Redesigning the interface of a minibinder against a DUF4177 protein

The starting design is a 90-residue minibinder that lays two helices against its target, a DUF4177 domain-containing protein from Eubacteriales.

Starting design: SEKSMLRAFMLKYALEAIEYSIEKLKELGNLEAAEFVKEQGDIILDLFEYQLEEAKEDEELIKAAENAINNMKILLEIAEEVIEELKKNQ

Target: MYEYKYVNLLSDGVAAAKFQEHRAIIDQHAAQGWRYAGCIPTHISGSGVLCNLDLIFEREKEEFCHD

Structure prediction before any mutation:
């Protein structure tokens, strides 16, 4: 059974296209046991700019994450 | 597998979102919007490449990621052309 987490990469008015920031976010989540699954643009403005881009992470539901 | 299908679907969905964005850029001719969409597309292209790197032996996901990458590169070339045209017409 999997759980999912959503991280918004692009914010309204702060749609800064920063190369490497998305990679760092993915690496941080991987360190916490989250695996990147994909991205979903959720809103597009009338001018065509993506207002939101959600990064989708998944993790297996386990009661114990111990050795 | 179901995970491969979901990941492949998200690749296609994100690609289609940029395609829609490009259509809007061509209709409206807004330079700032075109520059933003190009930058956003570059990020999404890199996310597609990350997905391909992580696909390993998943042939279905590899194929979907390669297709998404190739099509996104075409779309971003179009966005660059829109940007260049808008700059010349200022």
């Amino acid at each position: 059974m999997y759980e999912y987490k959503y991280v918004n990469l692009l914010s309204d008015g702060v749609a800064a296209a920063k190369f490497q920031e998305h990679r760092a976010i993915i690496d941080q989540h991987a360190a916490q046991g989250w695996r990147y699954a994909g991205c979903i643009p959720t809103h597009i403005s009338g001018s065509g700019v993506l207002c939101n881009l959600d990064l989708i992470f998944e993790r297996e539901k386990e009661e114990f994450c111990h050795d | 597998s179901e995970k491969s299908m979901l990941r492949a679907f998200m690749l296609k969905y994100a690609l289609e979102a940029i395609e829609y964005s490009i259509e809007k850029l061509k209709e409206l001719g807004n330079l700032e919007a075109a520059e933003f969409v190009k930058e956003q597309g570059d990020i999404i292209l890199d996310l597609f490449e990350y997905q391909l790197e992580e696909a390993k032996e998943d042939e279905e996901l590899i194929k979907a990621a390669e297709n998404a990458i190739n099509n996104m590169k075409i779309l971003l070339e179009i966005a660059e052309e829109v940007i260049e045209e808008l700059k010349k017409n200022q």

Helix 1 runs from target Y2 and E58, across the strand bearing A37 to P41, to the loop around target G48. Helix 2 returns from that loop toward the target helix carrying H22 and R23. All structures and effects here come from a predictive model, and real binding may differ.

The first candidate combines K3→A and L25→D in helix 1, where K3 rests on target Y2 and L25 grazes target S47. Predicted affinity is lower than for the starting design, which remains the current lead. A3 has no lasting contact, and D25 meets target G48 while binder S21 loses its hydrogen bond there. Either change could be responsible.

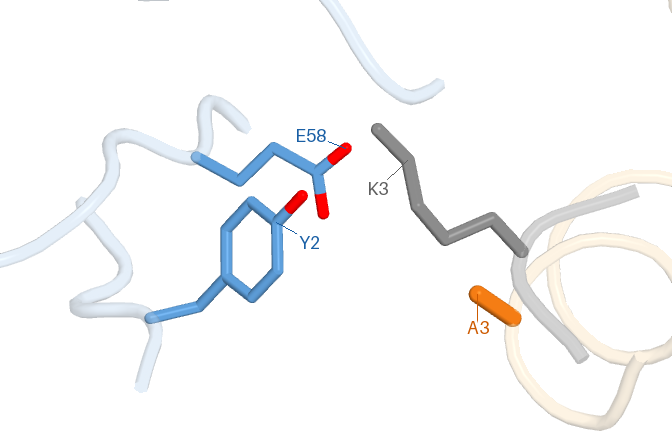
K3→A near target Y2 and E58, with the old side chain gray, the new one orange and target residues blue. The close-ups each come from a single predicted structure, whose polar contacts are dashed; a bond that most other predictions lack is treated as absent in the text.

K3→R replaces the same lysine beside target Y2. This is predicted to strengthen binding, and the candidate becomes the current lead. Arginine still lies against Y2, but adds a hydrogen bond to it and a salt bridge to target E58. Its longer reach and broad charged tip probably let it engage both.

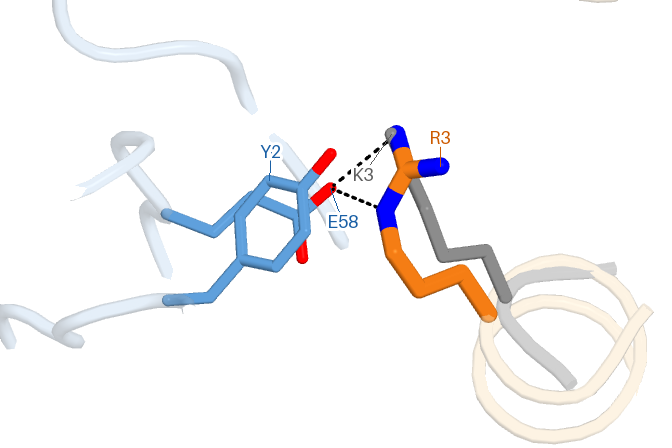
K3→R with target Y2 and E58.

In helix 2, E54→Q neutralizes a glutamate that forms a salt bridge with target R35. Predicted binding is about the same, and E54 stays. Glutamine only brushes R35, while binder L6 gains contact with target Y4. The bridge may be worth little, as is common where water competes for the charges.

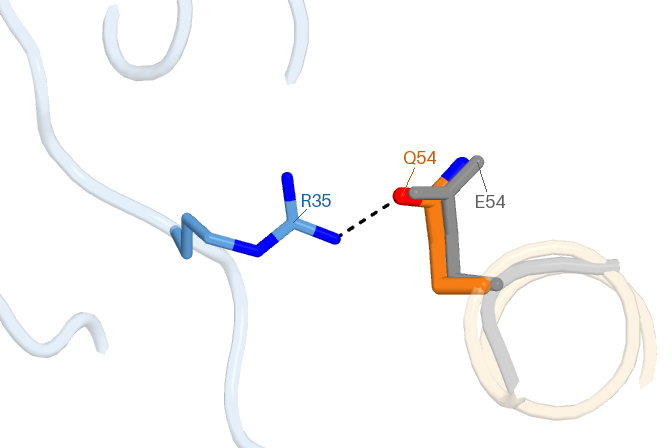
E54→Q with target R35.

M10→A and A14→M move a methionine one turn along helix 1. M10 covers target A37, G38, I40 and I56, while A14 touches target P41. The candidate is predicted to bind much more weakly and is dropped. M14 reaches target C39, I40, P41, L50 and L53, but A10 leaves its patch largely bare, and binder R7 loses its hydrogen bond to the backbone of target Y36. The vacancy, crowding at position 14, or both may outweigh the new packing.

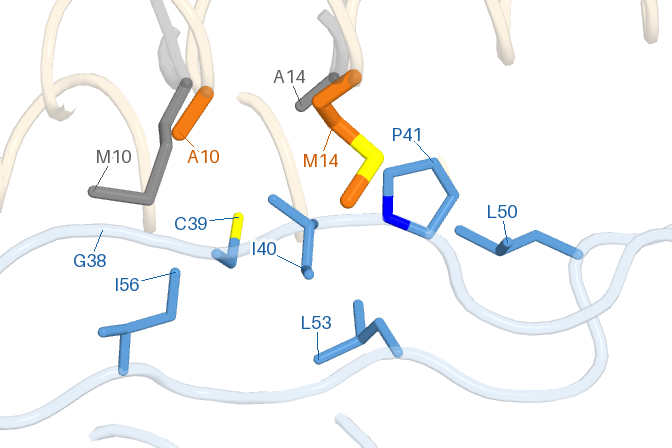
M10→A and A14→M with target G38 to P41, L50, L53 and I56.

R7→K alters a helix 1 arginine that touches target A37, pairs with E58 and bonds to the Y36 backbone. Predicted affinity hardly moves, so R7 is retained. Lysine keeps the packing and salt bridge. It loses the hydrogen bond but also avoids the like charge of target R35, and these effects may offset each other.

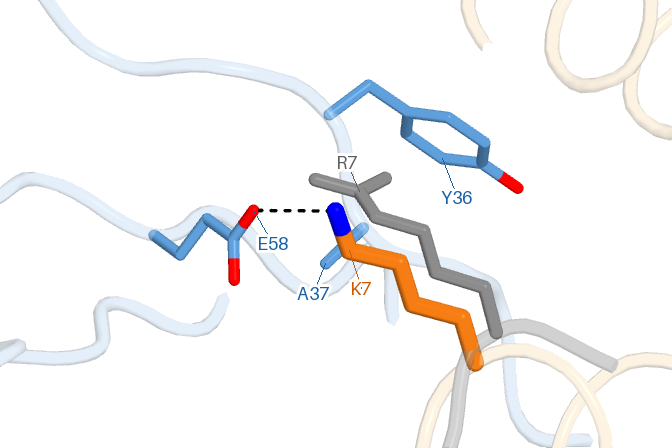
R7→K with target Y36, A37 and E58.

V37→N puts an amide in helix 2 where valine leans on target V49. Predicted binding is weaker, and valine stays. Asparagine shifts to target L50 and hydrogen bonds to its backbone. That bond probably fails to repay the lost nonpolar contact and the cost of stripping water from an amide.

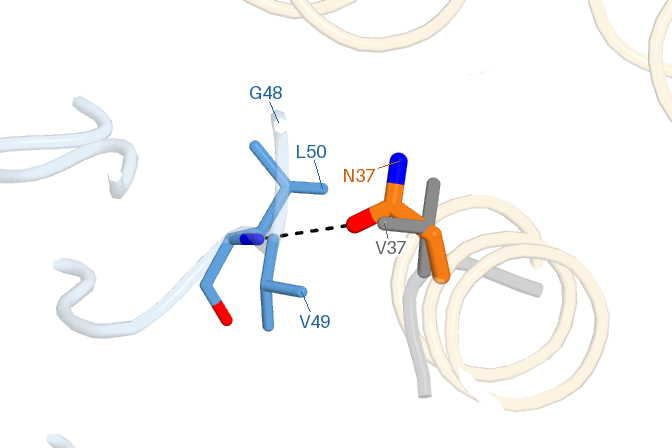
V37→N with target G48, V49 and L50.

The next candidate pairs F36→Y with I44→V in helix 2, where F36 touches target V49 and binder I44 touches target L53. Predicted affinity is essentially unchanged, and neither is adopted. Tyrosine keeps V49 and adds target V14, whereas the shorter valine scarcely reaches L53. A gain may cancel a loss, or both changes may be neutral.

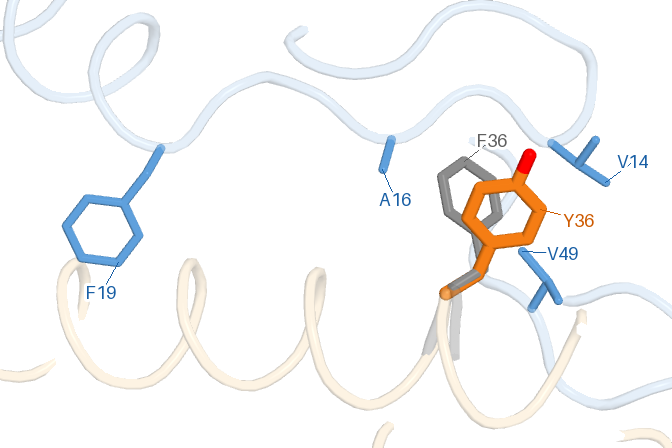
F36→Y with target V14, A16, F19 and V49.

A33→L enlarges a helix 2 residue that just skims target S47 and V49. It is predicted to diminish binding and is set aside. Leucine engages the loop no better, while binder Q40 loses target L10 and binder I44 loses target L53. The larger side chain may disturb how the helix sits.

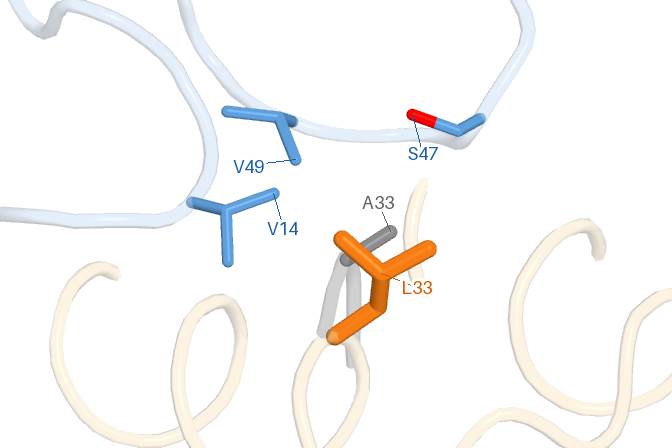
A33→L with target V14, S47 and V49.

S21→L replaces the helix 1 serine that nestles against target G48 and hydrogen bonds to its backbone. Predicted affinity is far lower, so serine is kept. Leucine touches target I44, G48 and L50 but cannot make that bond, and binder I18 and K24 lose their loop contacts. A small polar residue seems to allow a close approach that leucine obstructs.

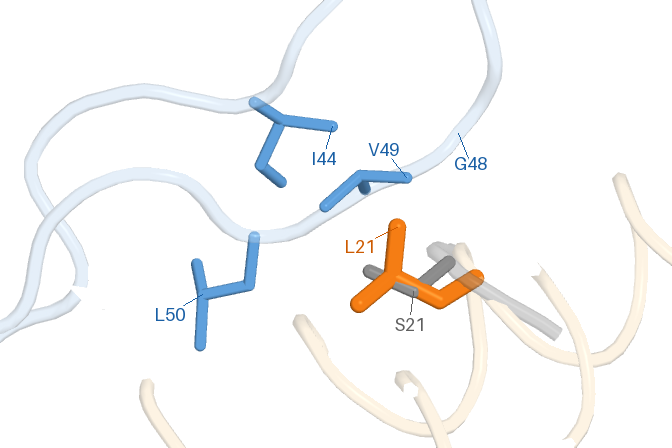
S21→L with target I44, G48, V49 and L50.

V37→I lengthens the valine beside target V49. The candidate is predicted to bind about as tightly as the current lead, which stands. Isoleucine holds V49 and also reaches target G48. Together with the asparagine result, this suggests that nonpolar contact with V49 matters more than exact size.

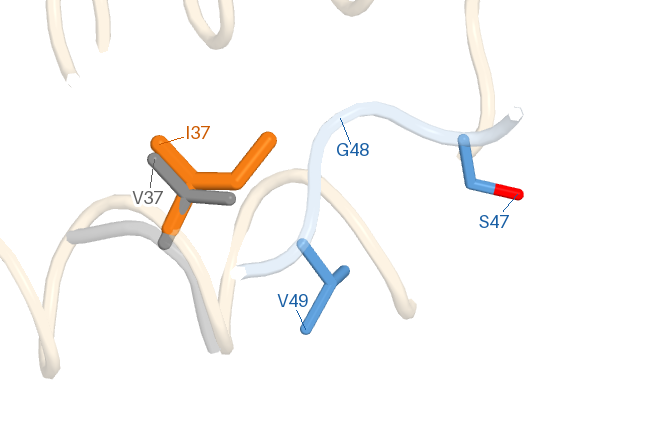
V37→I with target S47, G48 and V49.

A33→T and I43→Q come together in helix 2. A33 lies at the fringe of target S47 and V49, and I43 sits against target F19 and H22. The pair is predicted to weaken binding and is discarded. Threonine settles on S47, while glutamine leaves both rings for target A16. Lost hydrophobic cover is a plausible cause, though enlarging position 33 may also contribute.

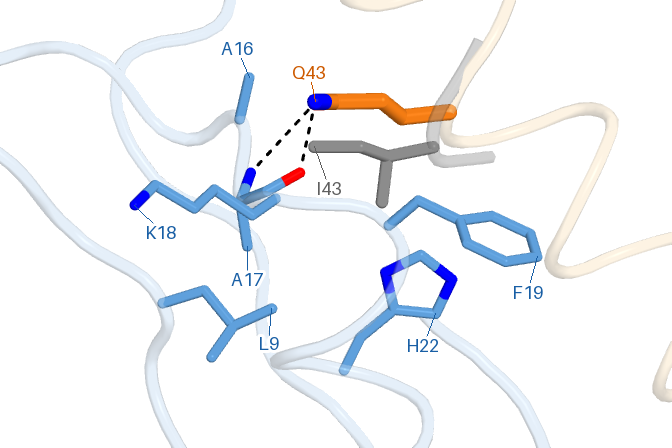
I43→Q with target residues including A16, F19 and H22.

Q51→H exchanges a helix 2 glutamine that lies on target Y36 and, in the current lead, hydrogen bonds to the backbone of target A37. Weaker binding is predicted, and Q51 remains. Histidine trades these contacts for target G38, and binder D46 and Y50 lose some packing against the target helix. The rigid ring probably cannot follow the path of the flexible glutamine.

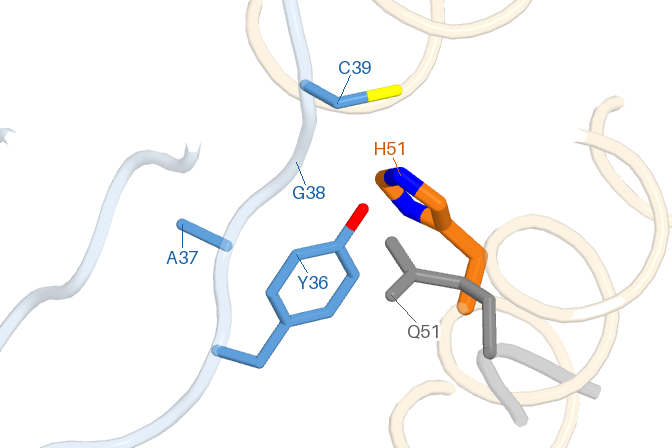
Q51→H with target Y36, A37, G38 and C39.

M10→R and F36→K put a positive charge on each helix, replacing the methionine over target A37, G38, I40 and I56 and the phenylalanine on target V49. Predicted affinity is higher, and both changes join R3 in the current lead. R10 still contacts I40 and I56 and hydrogen bonds to the A37 backbone, which binder Q51 releases. K36 stays on V49. Both long side chains can pack with their carbon stems while offering a polar tip, which may suit these sites, but neither change can be credited alone.

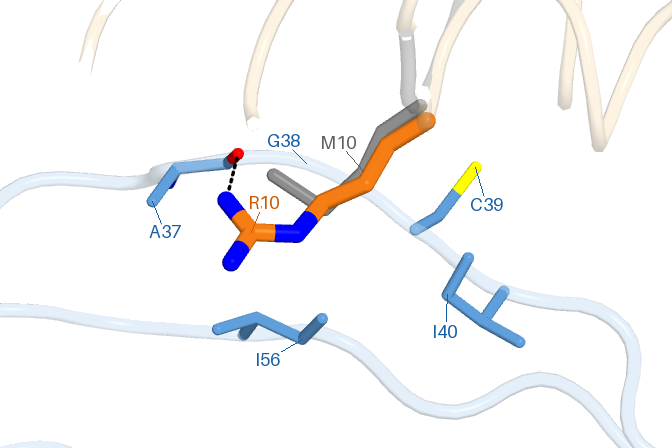
M10→R with target A37 to I40 and I56.

R7→K is now tried on this new lead, where R7 touches target A37, pairs with E58 and lies near the positive R35. The change has no clear effect on predicted binding, and arginine stays. Lysine again preserves the packing and salt bridge, so either positive residue appears to serve.

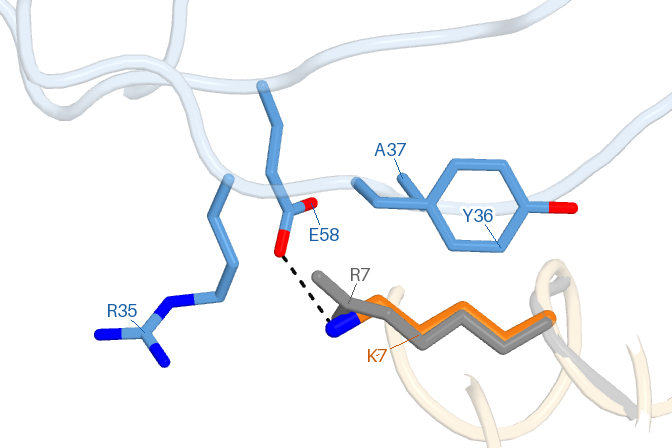
R7→K with target R35, Y36, A37 and E58.

I44→M replaces the branched binder residue that meets target L53. This candidate is predicted to bind more weakly and is not kept. Methionine turns to target L50 instead, and binder A14 loses target P41. Since valine was tolerated alongside F36→Y with little L53 contact, methionine's length or flexibility is the likelier problem.

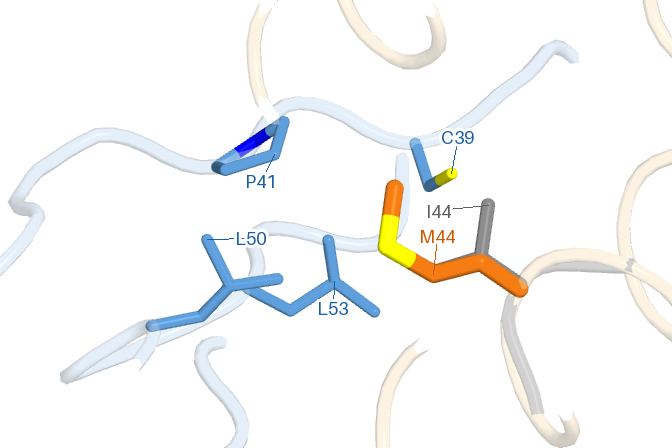
Binder I44→M with target C39, P41, L50 and L53.

L47→A shortens a helix 2 leucine seated among target H22, Y36, C39 and L55. Predicted binding is much weaker, and leucine is retained. Alanine makes only glancing contact with Y36 and C39, while the rest of the interface holds. The penalty most likely comes from leaving a largely hydrophobic pocket empty.

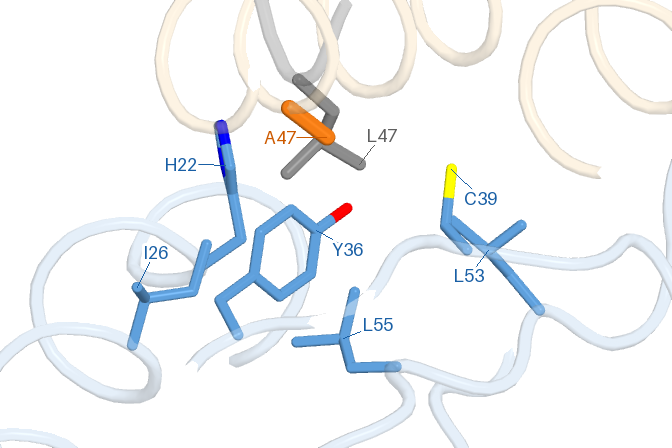
L47→A with target H22, I26, Y36, C39, L53 and L55.

K36→W puts a large aromatic group where lysine rests on target V49. The change is predicted to diminish binding, so K36 stays. Tryptophan retains V49 and adds target A15 and A16, so the contacts do not explain the result.

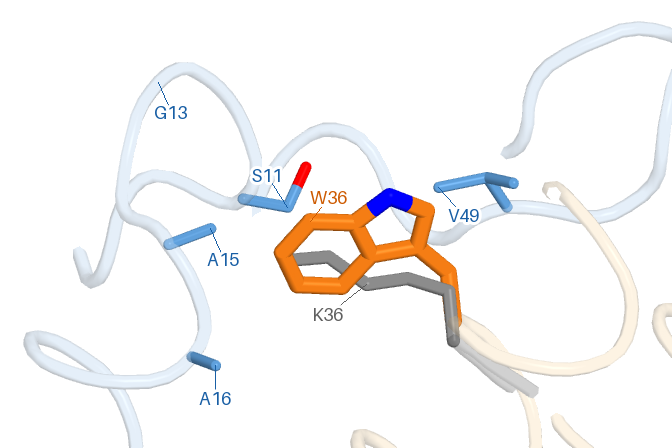
K36→W with target S11, G13, A15, A16 and V49.

The best design overall carries K3→R, M10→R and F36→K. It is predicted to bind much more tightly than the starting design, and its interface is modelled with confidence.

Final design: SERSMLRAFRLKYALEAIEYSIEKLKELGNLEAAEKVKEQGDIILDLFEYQLEEAKEDEELIKAAENAINNMKILLEIAEEVIEELKKNQ

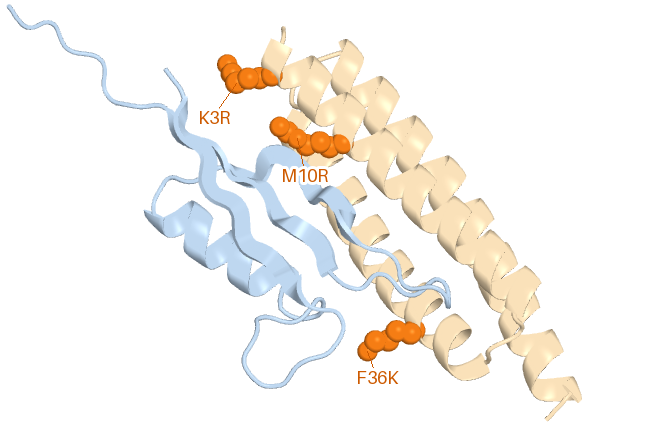
The final complex, with the target pale blue, the binder pale orange and side chains that differ from the start as orange spheres.

Along binder helix 1, the predictions favor arginine at 3 for target Y2 and E58, arginine or lysine at 7 for E58, and a small hydrogen-bonding serine at 21 against target G48. Position 10 appears to need a long side chain over target I40 and I56, with arginine favored when accompanied by lysine at 36.

Along helix 2, they favor leucine filling the pocket at 47, a branched nonpolar residue at 37 and 44, and glutamine over histidine at 51. Alanine is preferred at 33 and, less certainly, isoleucine at 43. They argue against emptying the site at 47, adding bulk at 21 or 33, moving the long side chain from 10 to 14, and placing tryptophan at 36. Touching more of this target does not by itself raise predicted affinity, and the fit of each side chain to its site seems to count for more.